Researcher: The target is a transglycosylase from Bacillaceae, possibly just one domain of it: MDASKLNCICDQCSKPIKVKKTKKNLYTDGDKGKVYVHYFVCPNCLAKYPFHAESDEINVLVKEQQRLRKEIPKVVMDDVLEEERTTKIHAEMNENKKKIKKLQQEYKVLFKLDNS

The starting minibinder is: NNDESYTIQQEKFAEELLDAIAEGKSAKEAIRKFKKSYKKYEDYLSYDENFDVLEKVLFEMASSSKKPISLRKFAKAINKFLFKIFFQ

This is the structural model for those sequences.
């Protein structure tokens, strides 16, 4: 199988390029952990095209969401308390989803990830 | 069961991505490769552990397209795809 290559046009210099890999920069490493920004670089004009923010805050929330999802089958097997426990698990999952969405929106603005 | 529902959503999301790429004549190979790797994706769709693997598969699927795209449009498409995998 051929090595994957992406045929793109740089928006800044209009030259055709083949994208082989992405790059990432550490944006911060502070109280809330690390934030990396992932981007493409045009080899001709060095323009950067950020596409994703990876962060420890998001990673923790996503792992907690997966843990909570796995708890639901265990609680359903315990008949006596399952309605109260299930409601609590769903509430926690909803809060985590809100936190993830808020962080992603902040990253979109901060790193201009919606480059229209 | 949310585990089974989560897996089905990710399969549908992958199919939506493949459909968006399918204008390329080589999309058939990208789709086959993605489906063969699906079990790995299920284990690797956690955000922090599998980003590099998912990125590689996205590049392989996109490279089957014979039509060049702007880097800005590709970056936006990858961003939307990653959001749907991890945050829906």

Modeller: All structures and outcomes here are computed, not measured, with each effect judged at the predicted interface.

Researcher: The starting binder has no reliable placement, so its contacts are unknown. What would you expect from L82F in its fourth helix?

Modeller: Expect roughly unchanged binding. The larger aromatic side chain leaves the placement uncertain, and the starting design remains the parent.

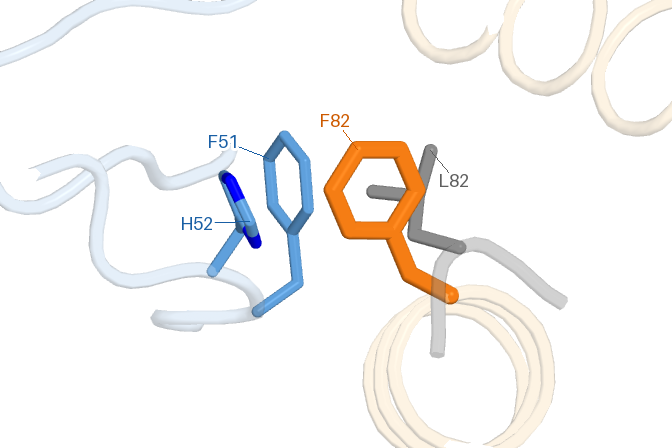
L82F near target F51 and H52, with the old side chain gray, the new one orange and target residues blue. In every panel, a dashed line is a polar contact in that particular model; some don't hold up in repeat predictions, and the text doesn't count them.

Researcher: Which direction does binding move with E49I, in helix 3?

Modeller: Nowhere; the prediction stays flat. The isoleucine finds no consistent partner and is not kept.

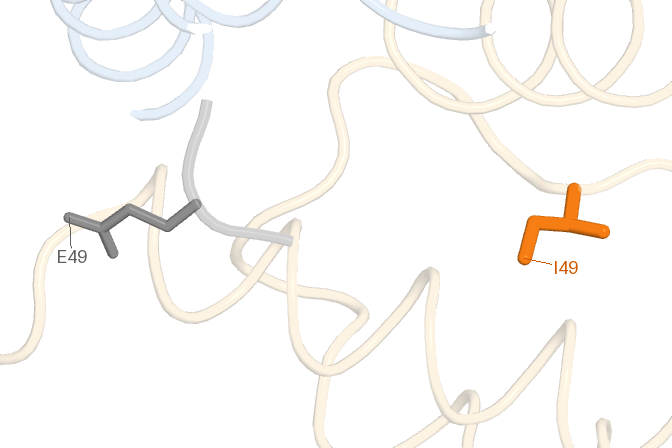
E49I, with the parent overlaid on the variant's pose and no target residue near enough to draw.

Researcher: Is F51L, in the same helix, predicted to bind more strongly?

Modeller: No, it appears comparable. The leucine rests against target H52, but that is apparently not enough, and the parent stands.

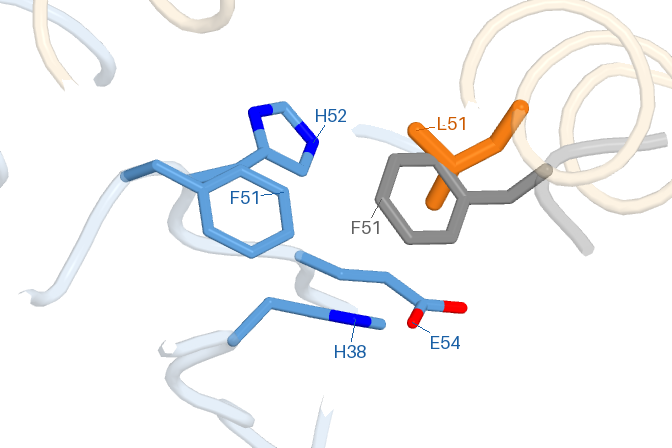
Binder F51L near target H38, F51, H52 and E54.

Researcher: Do E55R in helix 3 and S70A in a loop tighten or loosen the modelled complex?

Modeller: They loosen it and are dropped. One reverses a charge and the other removes a hydroxyl, but with the placement still uncertain, contacts cannot explain the loss.

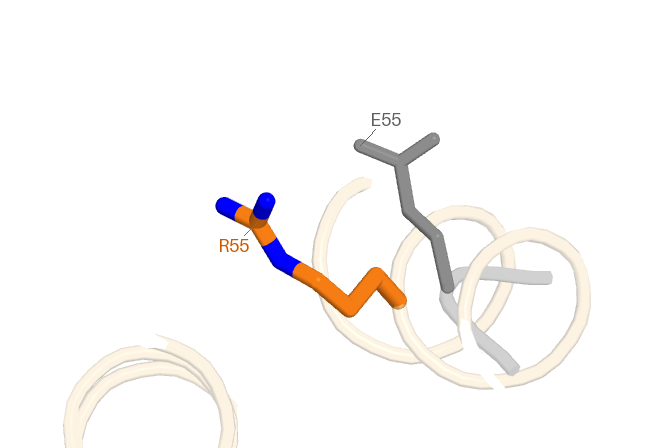
E55R, with the parent overlaid and no target residue within drawing range.

Researcher: Is K33E, in helix 2, worth synthesizing for tighter binding?

Modeller: Probably not; predicted binding looks unchanged. This charge reversal leaves the binder unsettled, so the parent stays.

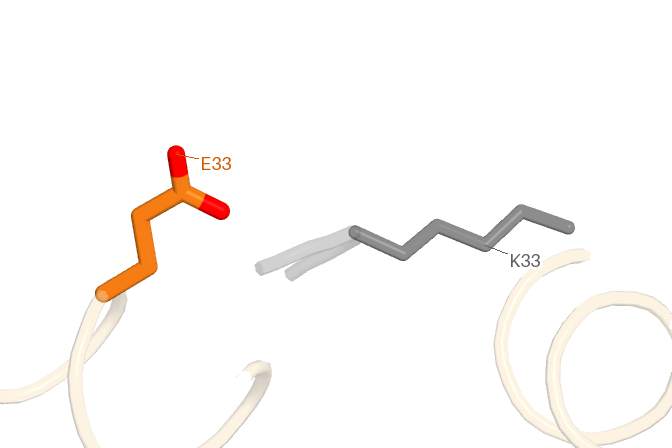
K33E, with the parent overlaid and no target residue close enough to show.

Researcher: What would you expect from the loop substitution I69D?

Modeller: Expect much the same binding. The carboxylate brings no dependable placement, and binder I69 stays.

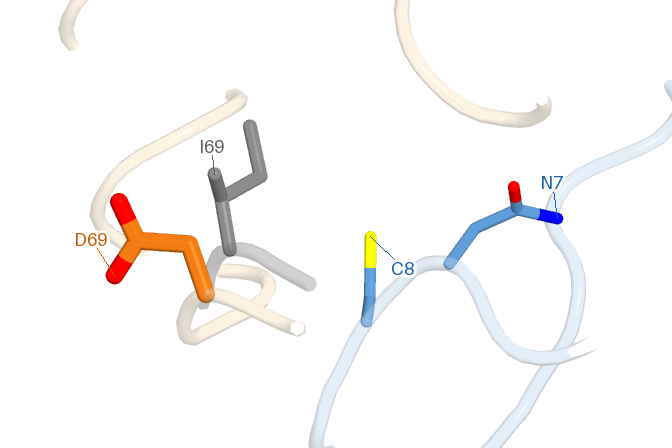
I69D beside target N7 and C8.

Researcher: Which way does binding move with N1M at the amino terminus plus E55W?

Modeller: The prediction stays level. Both add hydrophobic surface without settling the complex, and neither is kept.

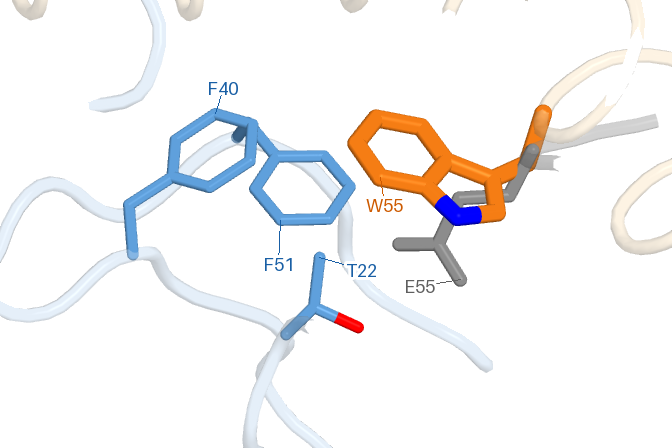
E55W with target T22, F40 and F51.

Researcher: Is the variant with loop substitution K67G and helix 4 substitution K76A predicted to bind more strongly?

Modeller: Yes, it appears to, and it becomes the parent. Binder A76 grazes target L113, while G67 has no consistent partner. Shedding two long, positive side chains may ease the approach to a lysine-rich target, though their contributions cannot be separated.

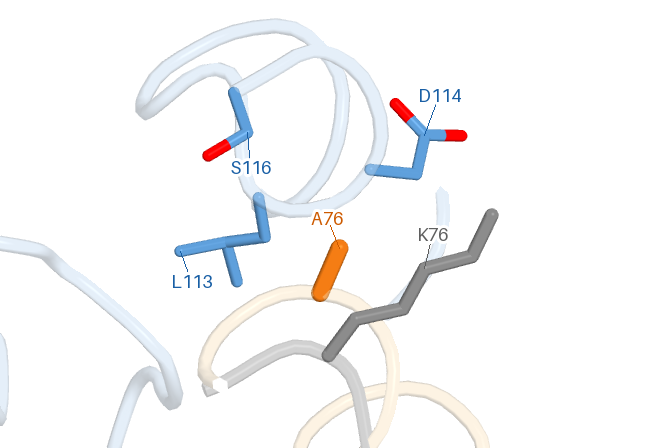
K76A near target L113, D114 and S116.

Researcher: In this parent, E15 in helix 1 hydrogen-bonds to target T22, and S63 in helix 3 brushes target M1. Do E15Y and S63T tighten or loosen the model?

Modeller: Neither, so the parent stands. The tyrosine only skims target T22 and the threonine has no regular contact, suggesting that the old interactions matter little.

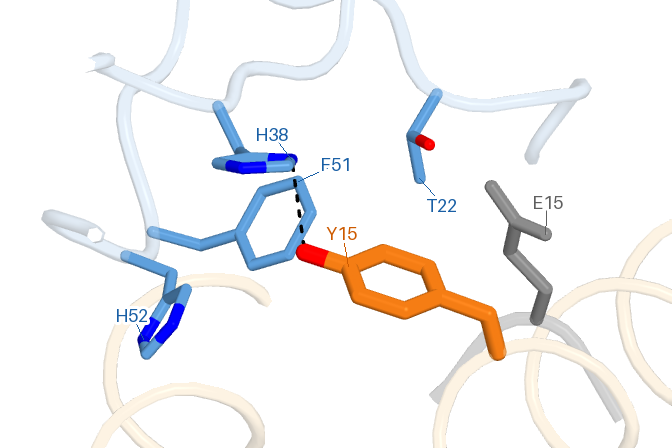
E15Y near target T22, H38, F51 and H52, with the parent overlaid.

Researcher: Binder E16, in helix 1, has no lasting target contact. Is E16D worth synthesizing?

Modeller: Yes, likely worth it: predicted binding improves, making this the parent. The shorter aspartate has no lasting contact either, so the contacts leave the gain unexplained.

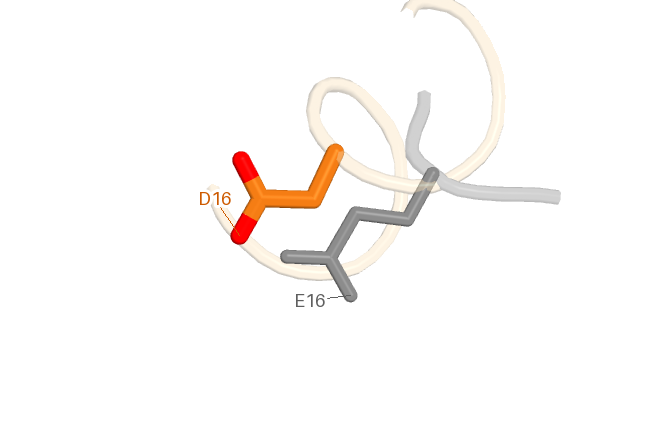
E16D, with no target residue near enough to draw.

Researcher: Binder M61, in helix 3, lies against target L6. What would you expect from M61F?

Modeller: Expect weaker binding, likely, so M61 stays. The phenylalanine does not maintain that contact, and binder R72 loses its salt bridge to target D11. A rigid ring may fit poorly where flexible methionine can adapt.

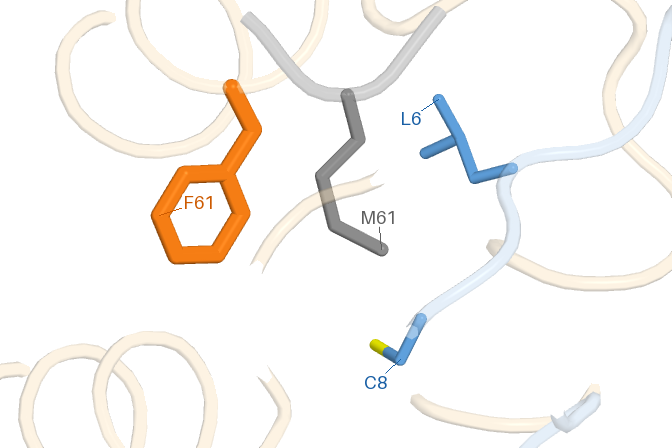
M61F beside target L6 and C8.

Researcher: Binder F59 in helix 3 grazes target M1, and A75 in helix 4 sits against target F40. Where does binding go with F59V and A75E?

Modeller: Sharply downward in the prediction, and both are dropped. The binder no longer docks reliably. A carboxylate against an aromatic ring could be costly, but shrinking F59 might also destabilize the binder.

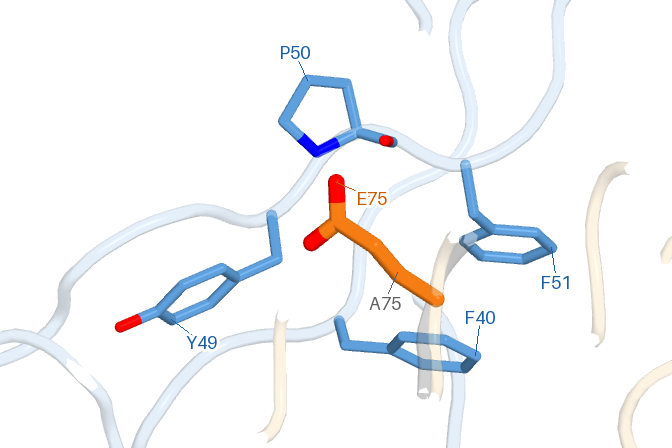
A75E near target F40, Y49, P50 and F51.

Researcher: One turn beyond A75, binder N79 touches target F51 and hydrogen-bonds to its backbone. Is A75Y with N79F predicted to bind more strongly?

Modeller: No, it appears far weaker and is discarded. The placement again becomes uncertain. Phenylalanine cannot supply that hydrogen bond, and both replacements tried at binder 75 may be too large, although neither is tested alone.

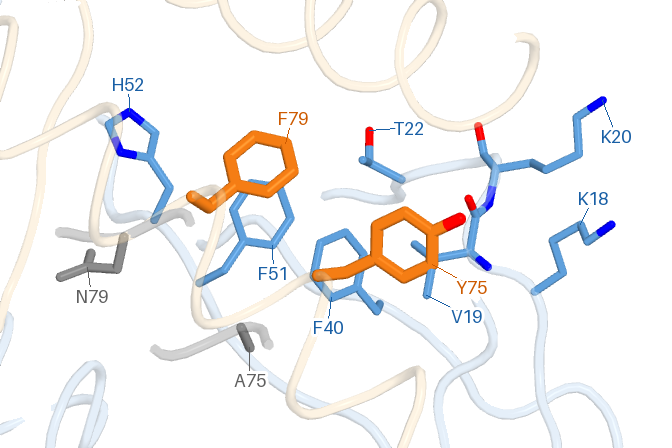
A75Y and N79F laid onto the parent's pose, near target V19, F40, F51 and H52.

Researcher: Binder S70, in the loop before helix 4, hydrogen-bonds to target D11. Does S70D tighten or loosen the modelled complex?

Modeller: Neither, and S70 stays. The aspartate still touches target D11, but binder L71 and R72 lose their backbone hydrogen bonds to it, and L71 leaves target F40. A new contact between binder Q10 and target E54 may partly compensate.

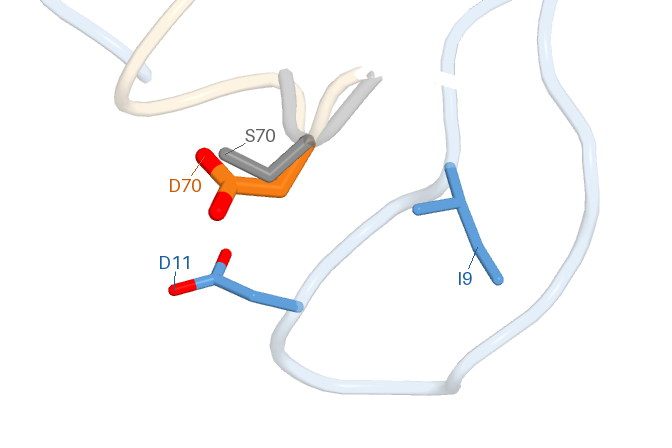
S70D beside target I9 and D11.

Researcher: Binder T7, in the opening loop, touches target E54 and hydrogen-bonds to target N59. Is T7I worth synthesizing?

Modeller: Yes, probably; it is predicted to bind better and becomes the parent. The isoleucine only brushes target N59, but binder Q10 gains contact with target E54, and binder E15 with target T22, including a hydrogen bond to its backbone. The benefit may come from helix 1 settling differently.

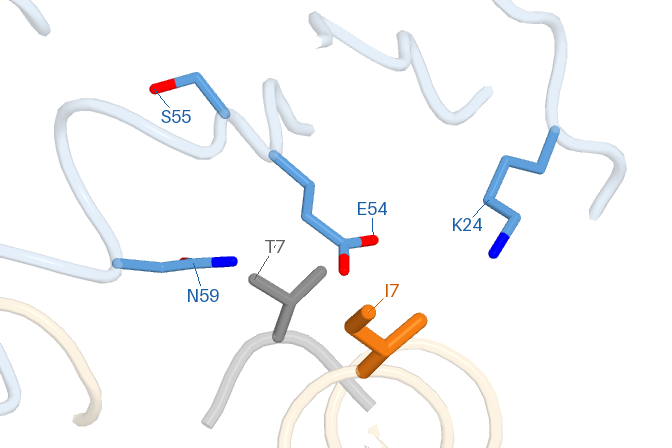
T7I near target K24, E54, S55 and N59.

Researcher: Binder L18 in helix 1 meets target V19, K20 and F40, while loop residue P68 meets target N7, C8 and I9. What would you expect from L18I and P68S?

Modeller: Expect stronger binding, probably, and both carry forward. The binder shifts: I18 meets target V19, F40 and F51, and S68 retains only target I9. Binder Y6, I8 and A22 gain contacts with target R67, Q66 and K20, respectively, while binder A14 leaves target F51 and binder E15 loses its hydrogen bonds to target T22. Better hydrophobic fit or a freer loop could be responsible.

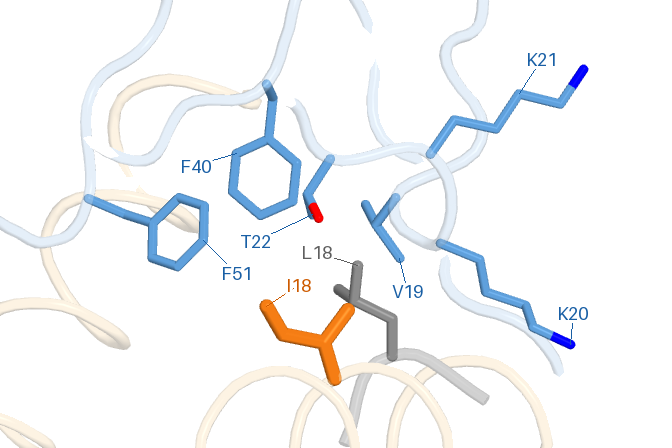
L18I among target V19, K20, F40 and F51.

Researcher: Binder Q10 in helix 1 hydrogen-bonds to target H52 and N59 and touches target E54. Binder L71 in helix 4 nestles against target C8, I17, F40 and Y49. Which direction does binding move with Q10R and L71A?

Modeller: Downward, by prediction, so the parent stands. The arginine forms a salt bridge with target E54 but loses the bond to H52. The alanine keeps its backbone hydrogen bonds but no longer reaches target I17. Other contacts rearrange too, and the lost packing may outweigh the gains.

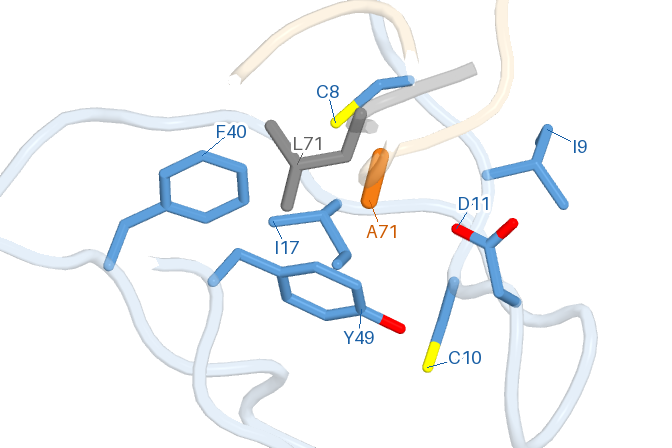
L71A near target C8, I17, F40 and Y49.

Researcher: Binder F74, a turn from L71, rests on target C8, V19 and F40. Is L71A with F74L predicted to bind more strongly?

Modeller: No, it appears weaker and is dropped. The alanine loses target C8 and I17, the leucine retains only C8, and binder I18 leaves target F40. Both variants containing L71A decline, which suggests this hydrophobic patch needs filling, though neither isolates it.

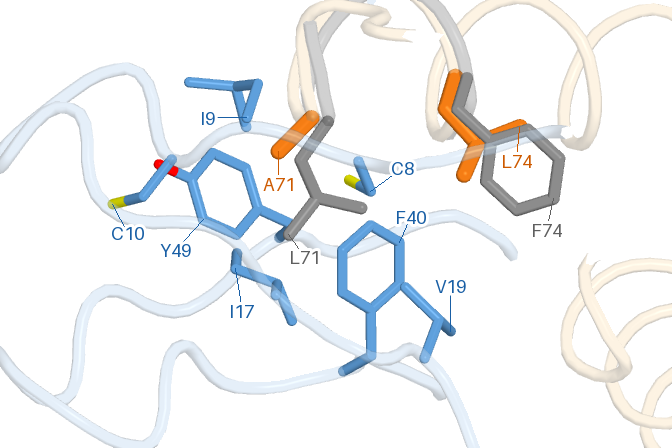
L71A and F74L near target C8, I17, V19, F40 and Y49.

Researcher: Binder loop residue K25 skims target A3 and S4. Does K25A, together with F74M, tighten or loosen the modelled complex?

Modeller: It loosens it greatly, and neither is kept. The alanine grazes target A3, S4 and K5; the methionine keeps target C8 and F40 but misses V19. Contacts with target K20 and K70 also disappear. Both replacements of binder F74 lose target V19, so the ring's shape may matter, but K25A could share the blame.

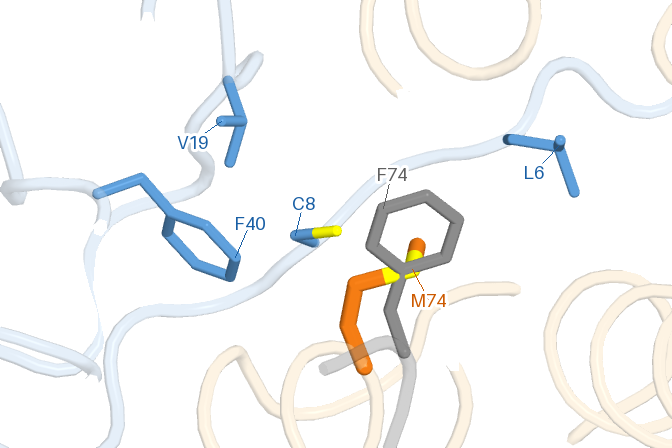
F74M near target L6, C8, V19 and F40.

Researcher: Which design comes out best overall?

Modeller: The one carrying T7I, E16D, L18I, K67G, P68S and K76A, which has a confidently modelled interface and far better predicted binding than the start: NNDESYIIQQEKFAEDLIDAIAEGKSAKEAIRKFKKSYKKYEDYLSYDENFDVLEKVLFEMASSSKGSISLRKFAAAINKFLFKIFFQ

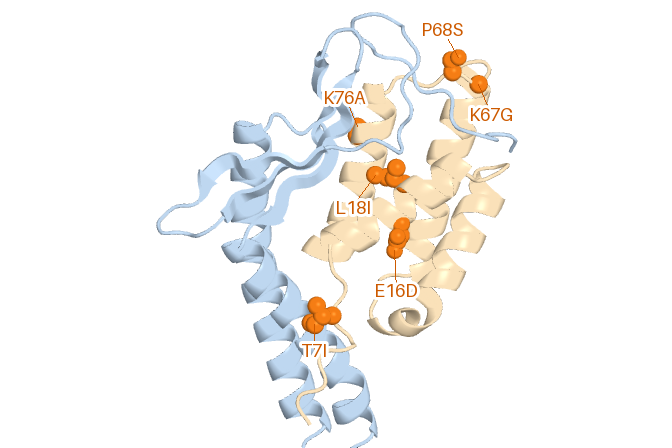
The final complex, with the target pale blue, the binder pale orange and side chains differing from the start as orange spheres.

Researcher: What does this target want from a binder?

Modeller: The predictions favor substantial hydrophobic side chains at binder I18, L71 and F74, covering the target patch around C8, I17, V19, F40 and Y49. Small A75 fits against target F40, and N79 offers an amide to the backbone of target F51. Binder I78, L82 and F87 extend the packing toward target F51, H52 and the neighboring helices.

Binder I69 and L71 pair backbone to backbone with the target's N7 to I9 stretch. Polar contacts surround this core: binder Q10 bonds to target H52 and N59, while binder E11, E23 and R72 form salt bridges with target K24, K20 and D114, respectively. Many of these roles rest on the modelled structure alone.

The predictions also favor I7 and D16, and the pairs G67 with A76 and I18 with S68. They argue against phenylalanine at binder 61 and, on evidence from paired substitutions, against shrinking L71, replacing the F74 ring, putting bulk or charge at 75, or giving up the amide of N79.